# A helical minibinder against ribosomal protein uS8

A tryptophan ends the chain of small ribosomal subunit protein uS8, offering a binder both a broad aromatic face and a hydrogen-bond partner. Beside it lie several strands and a loop rich in aliphatic side chains.

Target sequence: MVLTAGSVSSPKSHGKRFGELLWEPQRERLKVTHMTMTDPIADMLSRVRNASNAHHDVVSMPTSKLKANIAEILKQEGYIADYSVEGHELSLELKYNNRERSLSGLRRVSKPGLRVYAKSTELPQVLGGLGVAIISTSQGLLTDRQAQEKGVGGEVLAYVW

Starting binder: QFSNEEIIEMLEEKIQQTILELIDYRVKYLTTDDDDKDNKDYYKYKIKEYDDELKFLVKEKKKLEENQ

Structure prediction before any mutation:
């Protein structure tokens, strides 16, 4: 078997000013805002990863139904101690007990610009049983194991381990 | 030459690297067209190879932790 080398010519990248963003600050600010708003899950996971690396006890972010559902999976699977929603704010309580499962890593998989899906038959025990996939399905947000047991596939949002 | 604690840290780092490789190959598998059987089969094989390596590394780390 031969791996396909998918490398193509690099797109040209030209900045108007040396050492700065490629375009006027107003256009670059709009561009960054658009990207941040288009992947709030990636934003959530980055906040959690950064807080975990810094050994903070709590990480907070603006709440949403999807973020709260992700937090519930993280709690059920033992990666965080708890979560709460007060007003418009979601807070996750992190834990660092090495004798229990704790958060070692997170990887955003499916993105608004490049969605990744899996059939139920493609959801075997991920990461050798050391982690979970968070799957968005017709039956809601499920882990890879739950989705496989229910015989449903879906969008692979992230891996957590 | 290395203490058990140092070896455990090396294993932990290798485990993280192995997990990231496993994820990358799973994404390649999932995003490869079903008609491209040669690449699909290759990625499936790599997934198994990294999965086996991960299981081995975790087992070795656990042995050292129990020995301490």
């Amino acid at each position: 078997m031969v791996l396909t080398a998918g490398s193509v010519s690099s797109p040209k990248s030209h900045g108007k000013r040396f050492g700065e963003l490629l375009w006027e600050p107003q256009r670059e600010r709009l561009k960054v805002t658009h990207m941040t708003m288009t992947d709030p899950i990636a934003d959530m996971l980055s906040r959690v990863r950064n807080a975990s690396n810094a050994h903070h006890d709590v990480v907070s972010m603006p709440t949403s139904k999807l973020k709260a559902n992700i937090a519930e999976i993280l709690k059920q699977e033992g990666y965080i101690a708890d979560y709460s929603v007060e007003g418009h704010e979601l807070s996750l309580e992190l834990k660092y007990n090495n004798r229990e499962r704790s958060l070692s890593g997170l990887r955003r998989v499916s993105k608004p610009g490049l969605r990744v899906y899996a059939k139920s038959t493609e959801l075997p025990q991920v990461l050798g049983g050391l982690g979970v996939a968070i799957i968005s399905t017709s039956q809601g947000l499920l882990t890879d194991r739950q989705a496989q047991e229910k015989g449903v596939g879906g969008e692979v949002l992230a891996y957590v381990w | 030459q290395f203490s058990n604690e140092e070896i455990i840290e090396m294993l932990e780092e290798k485990i993280q690297q192995t997990i990231l490789e496993l994820i990358d190959y799973r994404v390649k598998y999932l995003t490869t067209d079903d008609d491209d059987k040669d690449n699909k089969d290759y990625y499936k094989y790599k997934i198994k190879e990294y999965d086996d390596e991960l299981k081995f590394l975790v087992k070795e780390k656990k042995k050292l932790e129990e020995n301490q």

All structures and binding outcomes here are computed predictions, and none comes from an assay. The binder has two helices and 68 residues, so residues numbered above 100 always belong to the target. Each mutant is compared with the parent sequence, meaning the best design so far.

## The first helix and its surroundings

The first mutant is Q16L+I23W+Y29E+D41S. In the parent, Gln16 hydrogen-bonds to Trp161, Ile23 nestles among Arg107, Leu127, Tyr159 and Trp161, Tyr29 leans on Glu122, and Asp41 grazes the target's Met1. Predicted affinity is far lower, and no reliable binding geometry emerges. Tryptophan may be too large for the space around position 23, though the changes cannot be separated.

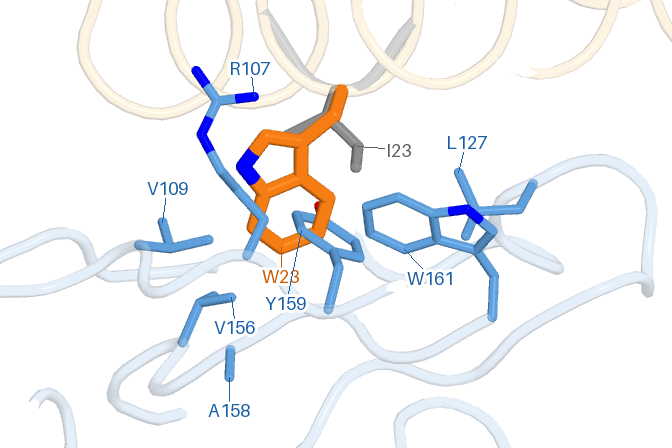
I23W is overlaid on the parent pose near Arg107, Leu127, Tyr159 and Trp161, with the old side chain gray, the new orange and target residues blue. Only one of the repeated predictions is pictured each time, with dashes for its possible hydrogen bonds; the text follows the consensus of the predictions, so the two can differ.

L22A+R26H alters Leu22, which touches Leu127, and Arg26, which lies against Val126 and Tyr159. This mutant is superior by the score and becomes the parent sequence. Ala22 makes no lasting contact, while His26 keeps both neighbors and adds hydrogen bonds to Tyr159 and the Glu122 backbone. Its compact ring, able to donate and accept hydrogen bonds, probably suits this spot, although neither change is tested alone.

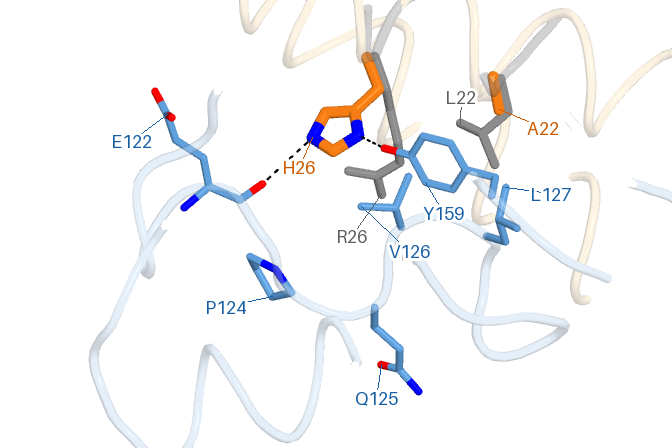
R26H and L22A are shown with Glu122, Val126, Leu127 and Tyr159.

In I15V+Y29K+D34E+D51S, the residues replaced are the noncontacting Ile15, Tyr29 on Glu122, Asp34 in a salt bridge with Lys119, and Asp51, which hydrogen-bonds to the Gly128 backbone. The result is far inferior by the score. The binder cannot be placed with confidence, so contacts offer no explanation.

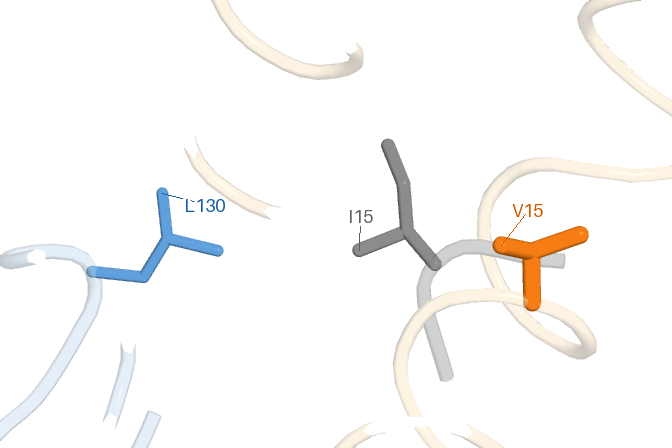
I15V is overlaid on the parent pose near Leu130.

I15F+I19L+D24R+L54F changes Ile15 again, along with Ile19 on Leu127 and Trp161, Asp24 paired with Arg107, and Leu54 on Leu127 and Leu130. Predicted affinity falls sharply, leaving the pose uncertain. One plausible contributor is that Arg24 puts a positive charge where the target already has one.

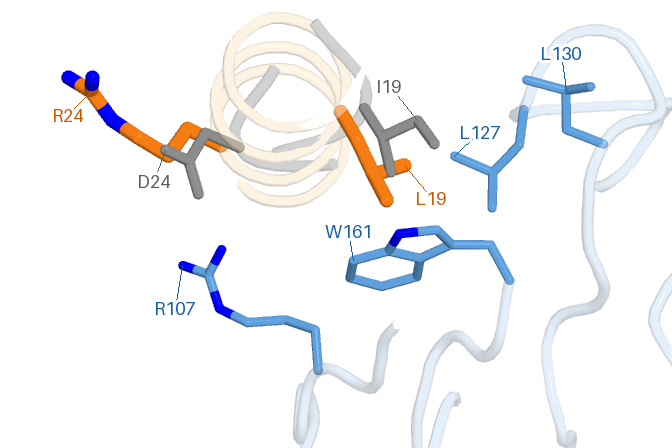
D24R and I19L are overlaid near Arg107, Leu127, Leu130 and Trp161.

## Along the target loop from Lys119 to Leu130

I19F+L30M+D34A+D51E replaces Ile19 beside Trp161, Leu30 against Val116, Ala118 and Glu122, and the aspartates that engage Lys119 and Gly128. Predicted affinity is essentially unchanged, and the parent stays. Phe19 adds Leu130, Met30 settles on Ala118 and Val156, Ala34 gives up the salt bridge, and Glu51 bonds to the Leu127 backbone. Gains and losses may cancel.

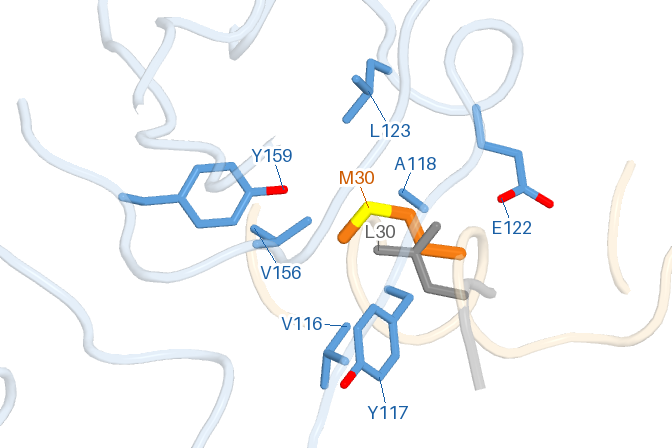
L30M is shown with Val116, Ala118, Glu122 and Val156.

Of the residues changed in K14E+D41G+D51N+F56E, only Asp51 holds the target steadily, at Gly128. By the score, the mutant is far inferior. Asn51 touches Leu127 without a backbone hydrogen bond, and the binder's Ile23 loses Leu127. The missing bond may matter, and glycine at 41 could also loosen the second helix.

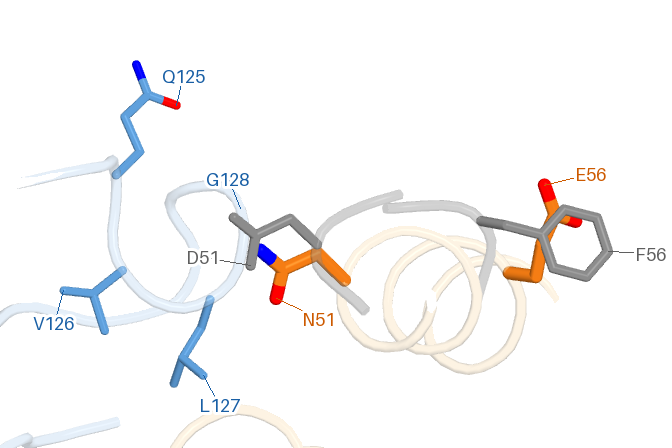
D51N and F56E are shown with the target's Gln125 through Gly128.

K14E+I19A+D51S+E53K changes two noncontacting residues, plus Ile19 on Leu127 and Trp161 and Asp51 at Gly128. Predicted affinity is higher, and all four changes pass into the parent sequence. Ser51 hydrogen-bonds to the backbones of both Gln125 and Gly128, Ala19 retains only Trp161, and the binder's Ile47 gains Val126, while some packing elsewhere is lost. Smaller side chains may let the target loop settle against the serine hydroxyl. D51S also appeared in a far inferior mutant, so its companions matter.

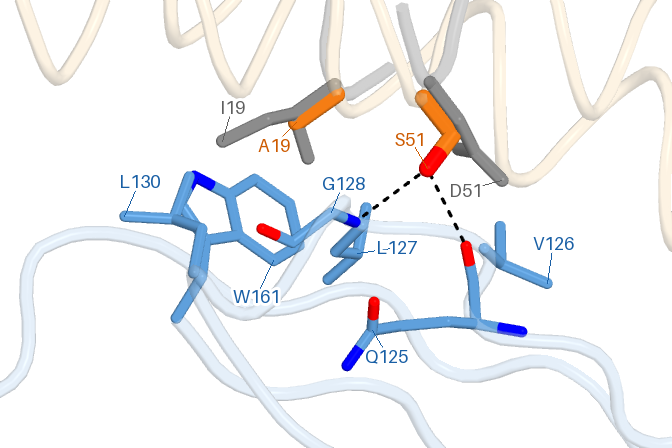
D51S and I19A are shown with Gln125, Leu127, Gly128 and Trp161.

H26D+L30M+I47L+L54F alters His26, which bridges Glu122 and Tyr159, and the residues resting on Val116, Val126 and Leu127, respectively. The mutant is inferior by the score. Asp26 holds Tyr159 but loses the Glu122 backbone, Met30 shifts toward Val156, and Leu47 only brushes Pro124. Phe54 adds Leu130 and Trp161, yet Ser51 loses both backbone bonds. Extra hydrophobic contact apparently fails to repay the lost hydrogen bonds.

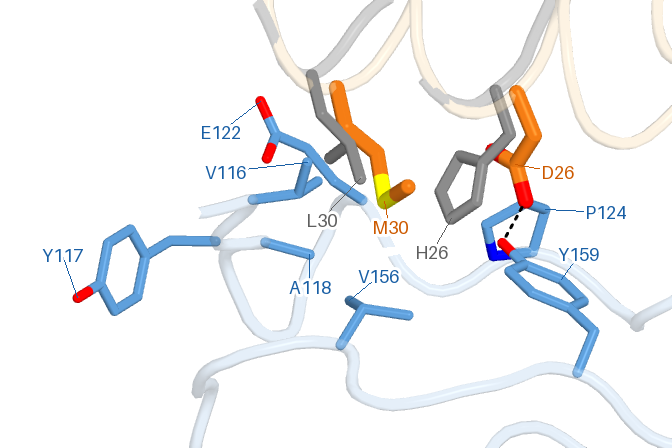
L30M and H26D are shown with Ala118, Glu122, Val156 and Tyr159.

L30Y+L54I exchanges two leucines, one against Val116, Ala118 and Glu122, the other against Leu127. Predicted affinity is much lower. Ile54 adds Leu130, but Tyr30 loses Glu122, as do the binder's Tyr29 and His26, and Asp34 parts from Lys119. Because the losses cluster around position 30, the bulkier tyrosine is the likelier cause.

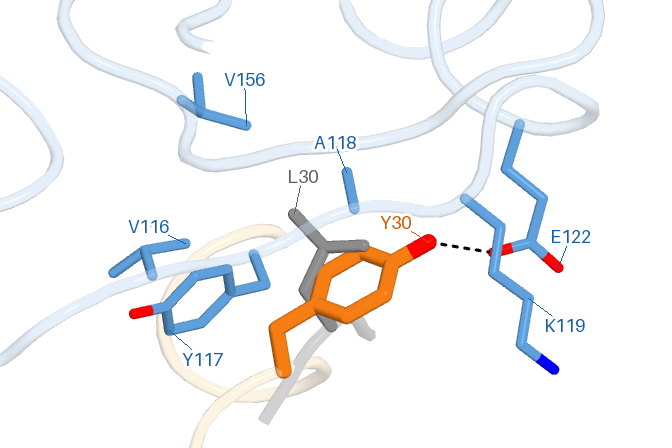
L30Y is shown with Val116, Ala118, Lys119 and Glu122.

D24M+Y29N+I47W+S51Q replaces the binder's partners for Arg107, Glu122, Val126 and the loop backbone, in that order. It proves far inferior by the score. Met24 and Asn29 make no stable contact, Trp47 stays on Val126, and Gln51 bonds to Gln125 but merely touches Gly128. Losing the Arg107 salt bridge along with a backbone bond probably contributes.

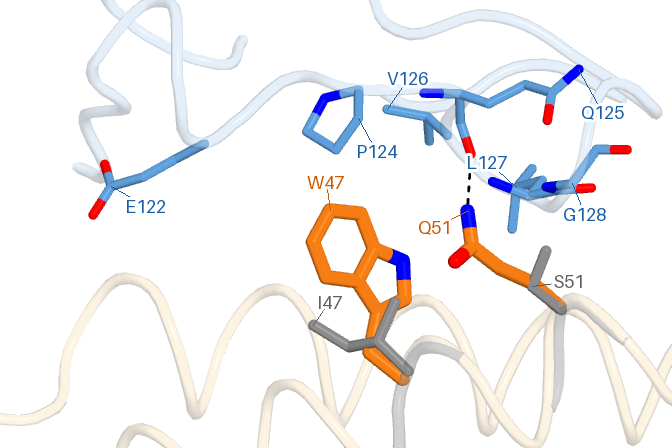
S51Q and I47W are shown near Gln125, Val126 and Gly128, with the parent overlaid on the mutant pose.

## Across the strands and Tyr159

I23W+L30R changes Ile23, amid Arg107, Leu127, Tyr159 and Trp161, and Leu30, over Val116 and Ala118. Predicted affinity drops steeply, with no dependable pose. Both mutants carrying Trp23 behave this way, which suggests crowding, although Arg30 also brings charge to a largely nonpolar patch.

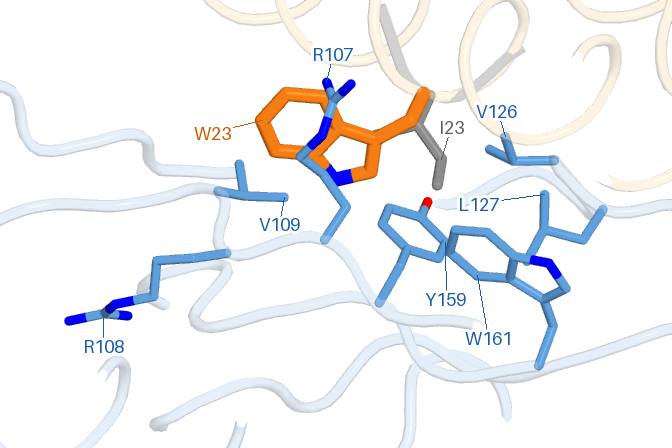
I23W is overlaid near Arg107, Leu127, Tyr159 and Trp161.

Q16R+V27F+L30Y+K55Q involves Gln16 on Trp161, Val27 just reaching Val109 and Val116, Leu30 on Val116 and Ala118, and Lys55 on Gly128. The mutant is far inferior by the score, and its placement is unresolved. Two aromatic rings about one helical turn apart may overfill the space above the strands.

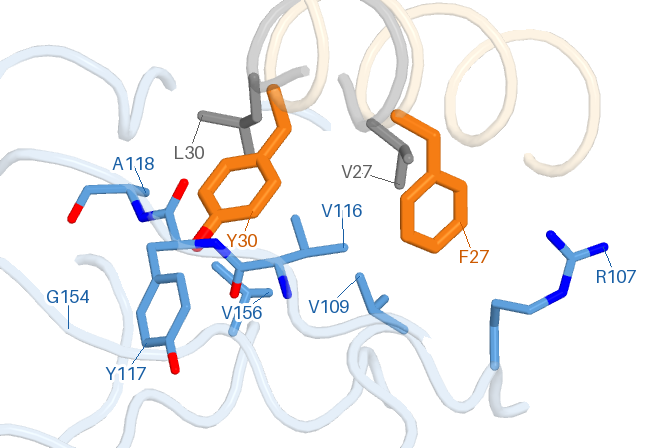
L30Y and V27F are overlaid near Val109, Val116 and Ala118.

A19I+H26Q+K28S+S51D restores the starting residues facing Trp161 and Gly128, and changes both the noncontacting Lys28 and His26, the link between Glu122 and Tyr159. Predicted affinity is far lower. Ile19 adds Leu127 and Leu130, but Gln26 holds only Tyr159, Asp51 bonds only to Gly128, and Ile47 leaves Val126. Again, added packing seems a poor substitute for bonds to the loop backbone.

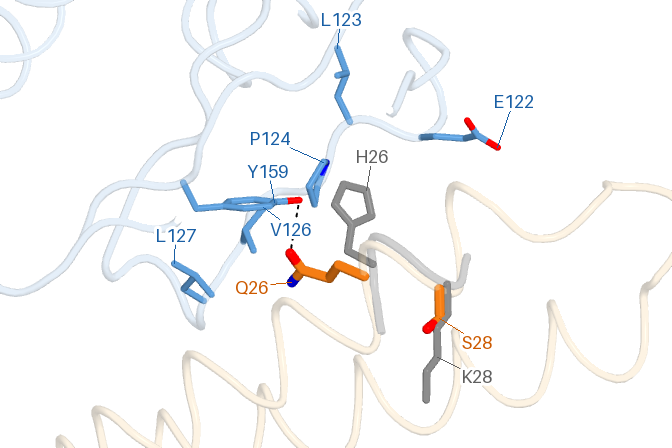
H26Q and K28S are shown with Glu122, Val126 and Tyr159.

H26Y+Y29K+L30N+K55T replaces three residues that meet Glu122, plus Lys55 beside Gly128. By the score it is greatly inferior, and no trustworthy complex is obtained. Tyrosine may be too long to reproduce histidine's bonds, and asparagine is probably too polar for Val116 and Ala118.

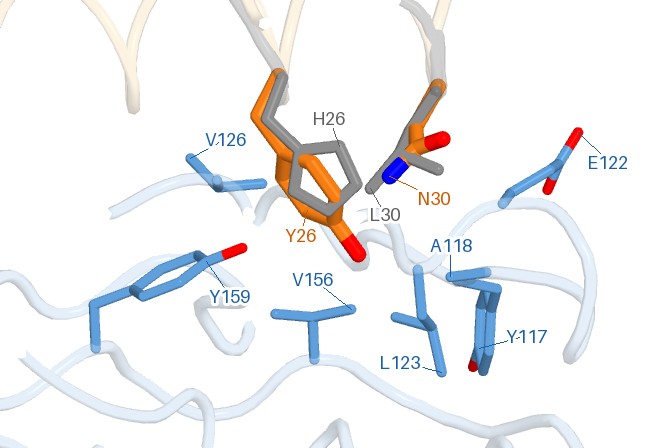
H26Y and L30N are overlaid near Ala118, Glu122 and Tyr159.

## The Trp161 patch and the charged edges

A19K+L20S+V27I+L54E alters Ala19 on Trp161, Leu20 on Arg107 and Trp161, Val27 near Val109, and Leu54 on Leu127. Much lower predicted affinity follows, without a convincing pose. Charged and polar groups are costly to strip of water, which probably makes them poor partners for Trp161 and Leu127.

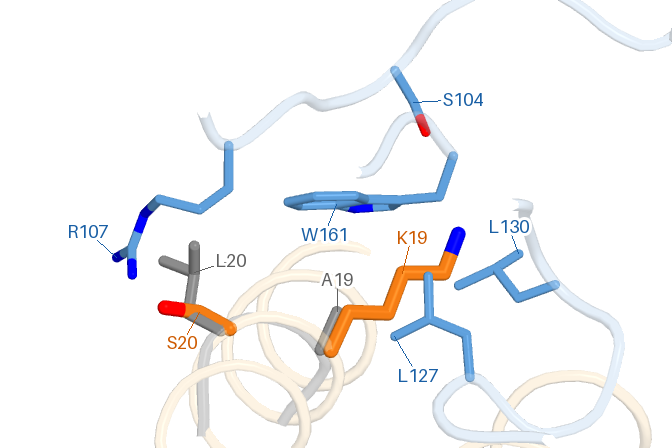
L20S and A19K are overlaid near Arg107, Leu127 and Trp161.

A19Q+D24P+Y29I+D34Q changes the residues touching Trp161, Arg107, Glu122 and Lys119, respectively. This mutant is far inferior by the score and has no well-defined placement. Both salt-bridging aspartates are gone, and proline, lacking a backbone amide hydrogen, may distort the first helix.

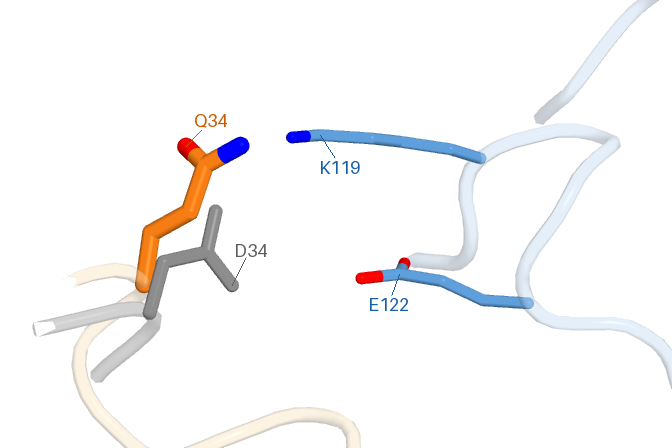
D34Q is overlaid near Lys119 and Glu122.

## The whole interface

The best design carries K14E+I19A+L22A+R26H+D51S+E53K. Its predicted affinity is far higher than the starting binder's, and its interface is modelled with confidence.

Final sequence: QFSNEEIIEMLEEEIQQTALEAIDYHVKYLTTDDDDKDNKDYYKYKIKEYSDKLKFLVKEKKKLEENQ

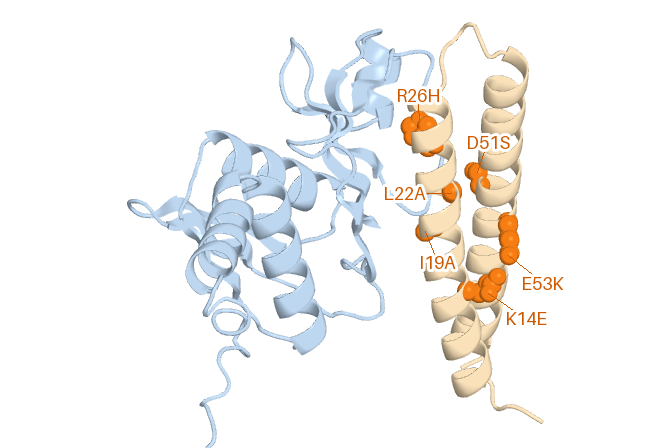
The final complex is shown with the target pale blue, the binder pale orange and side chains that differ from the start as orange spheres.

The predictions favor a binder with modest aliphatic side chains at the center: Ile23 beside Tyr159 and Trp161, Ala19 and Leu20 on Trp161, Leu30 on Val116 and Ala118, and Ile47 and Leu54 on Val126 and Leu127. They also favor compact polar residues that hydrogen-bond to the target's loop backbone, namely His26 and Ser51. Around these, Gln16 bonds to Trp161, while Asp24, Asp34 and Lys40 pair with Arg107, Lys119 and Glu122, although Asp34 appears replaceable in one combination.

The predictions disfavor large aromatics at binder positions 23 and 30, charges facing Trp161 and Leu127, loss of the acid at 24, helix-weakening residues, and trading backbone hydrogen bonds for more packing. Since every mutant combines changes, each of these preferences remains an inference.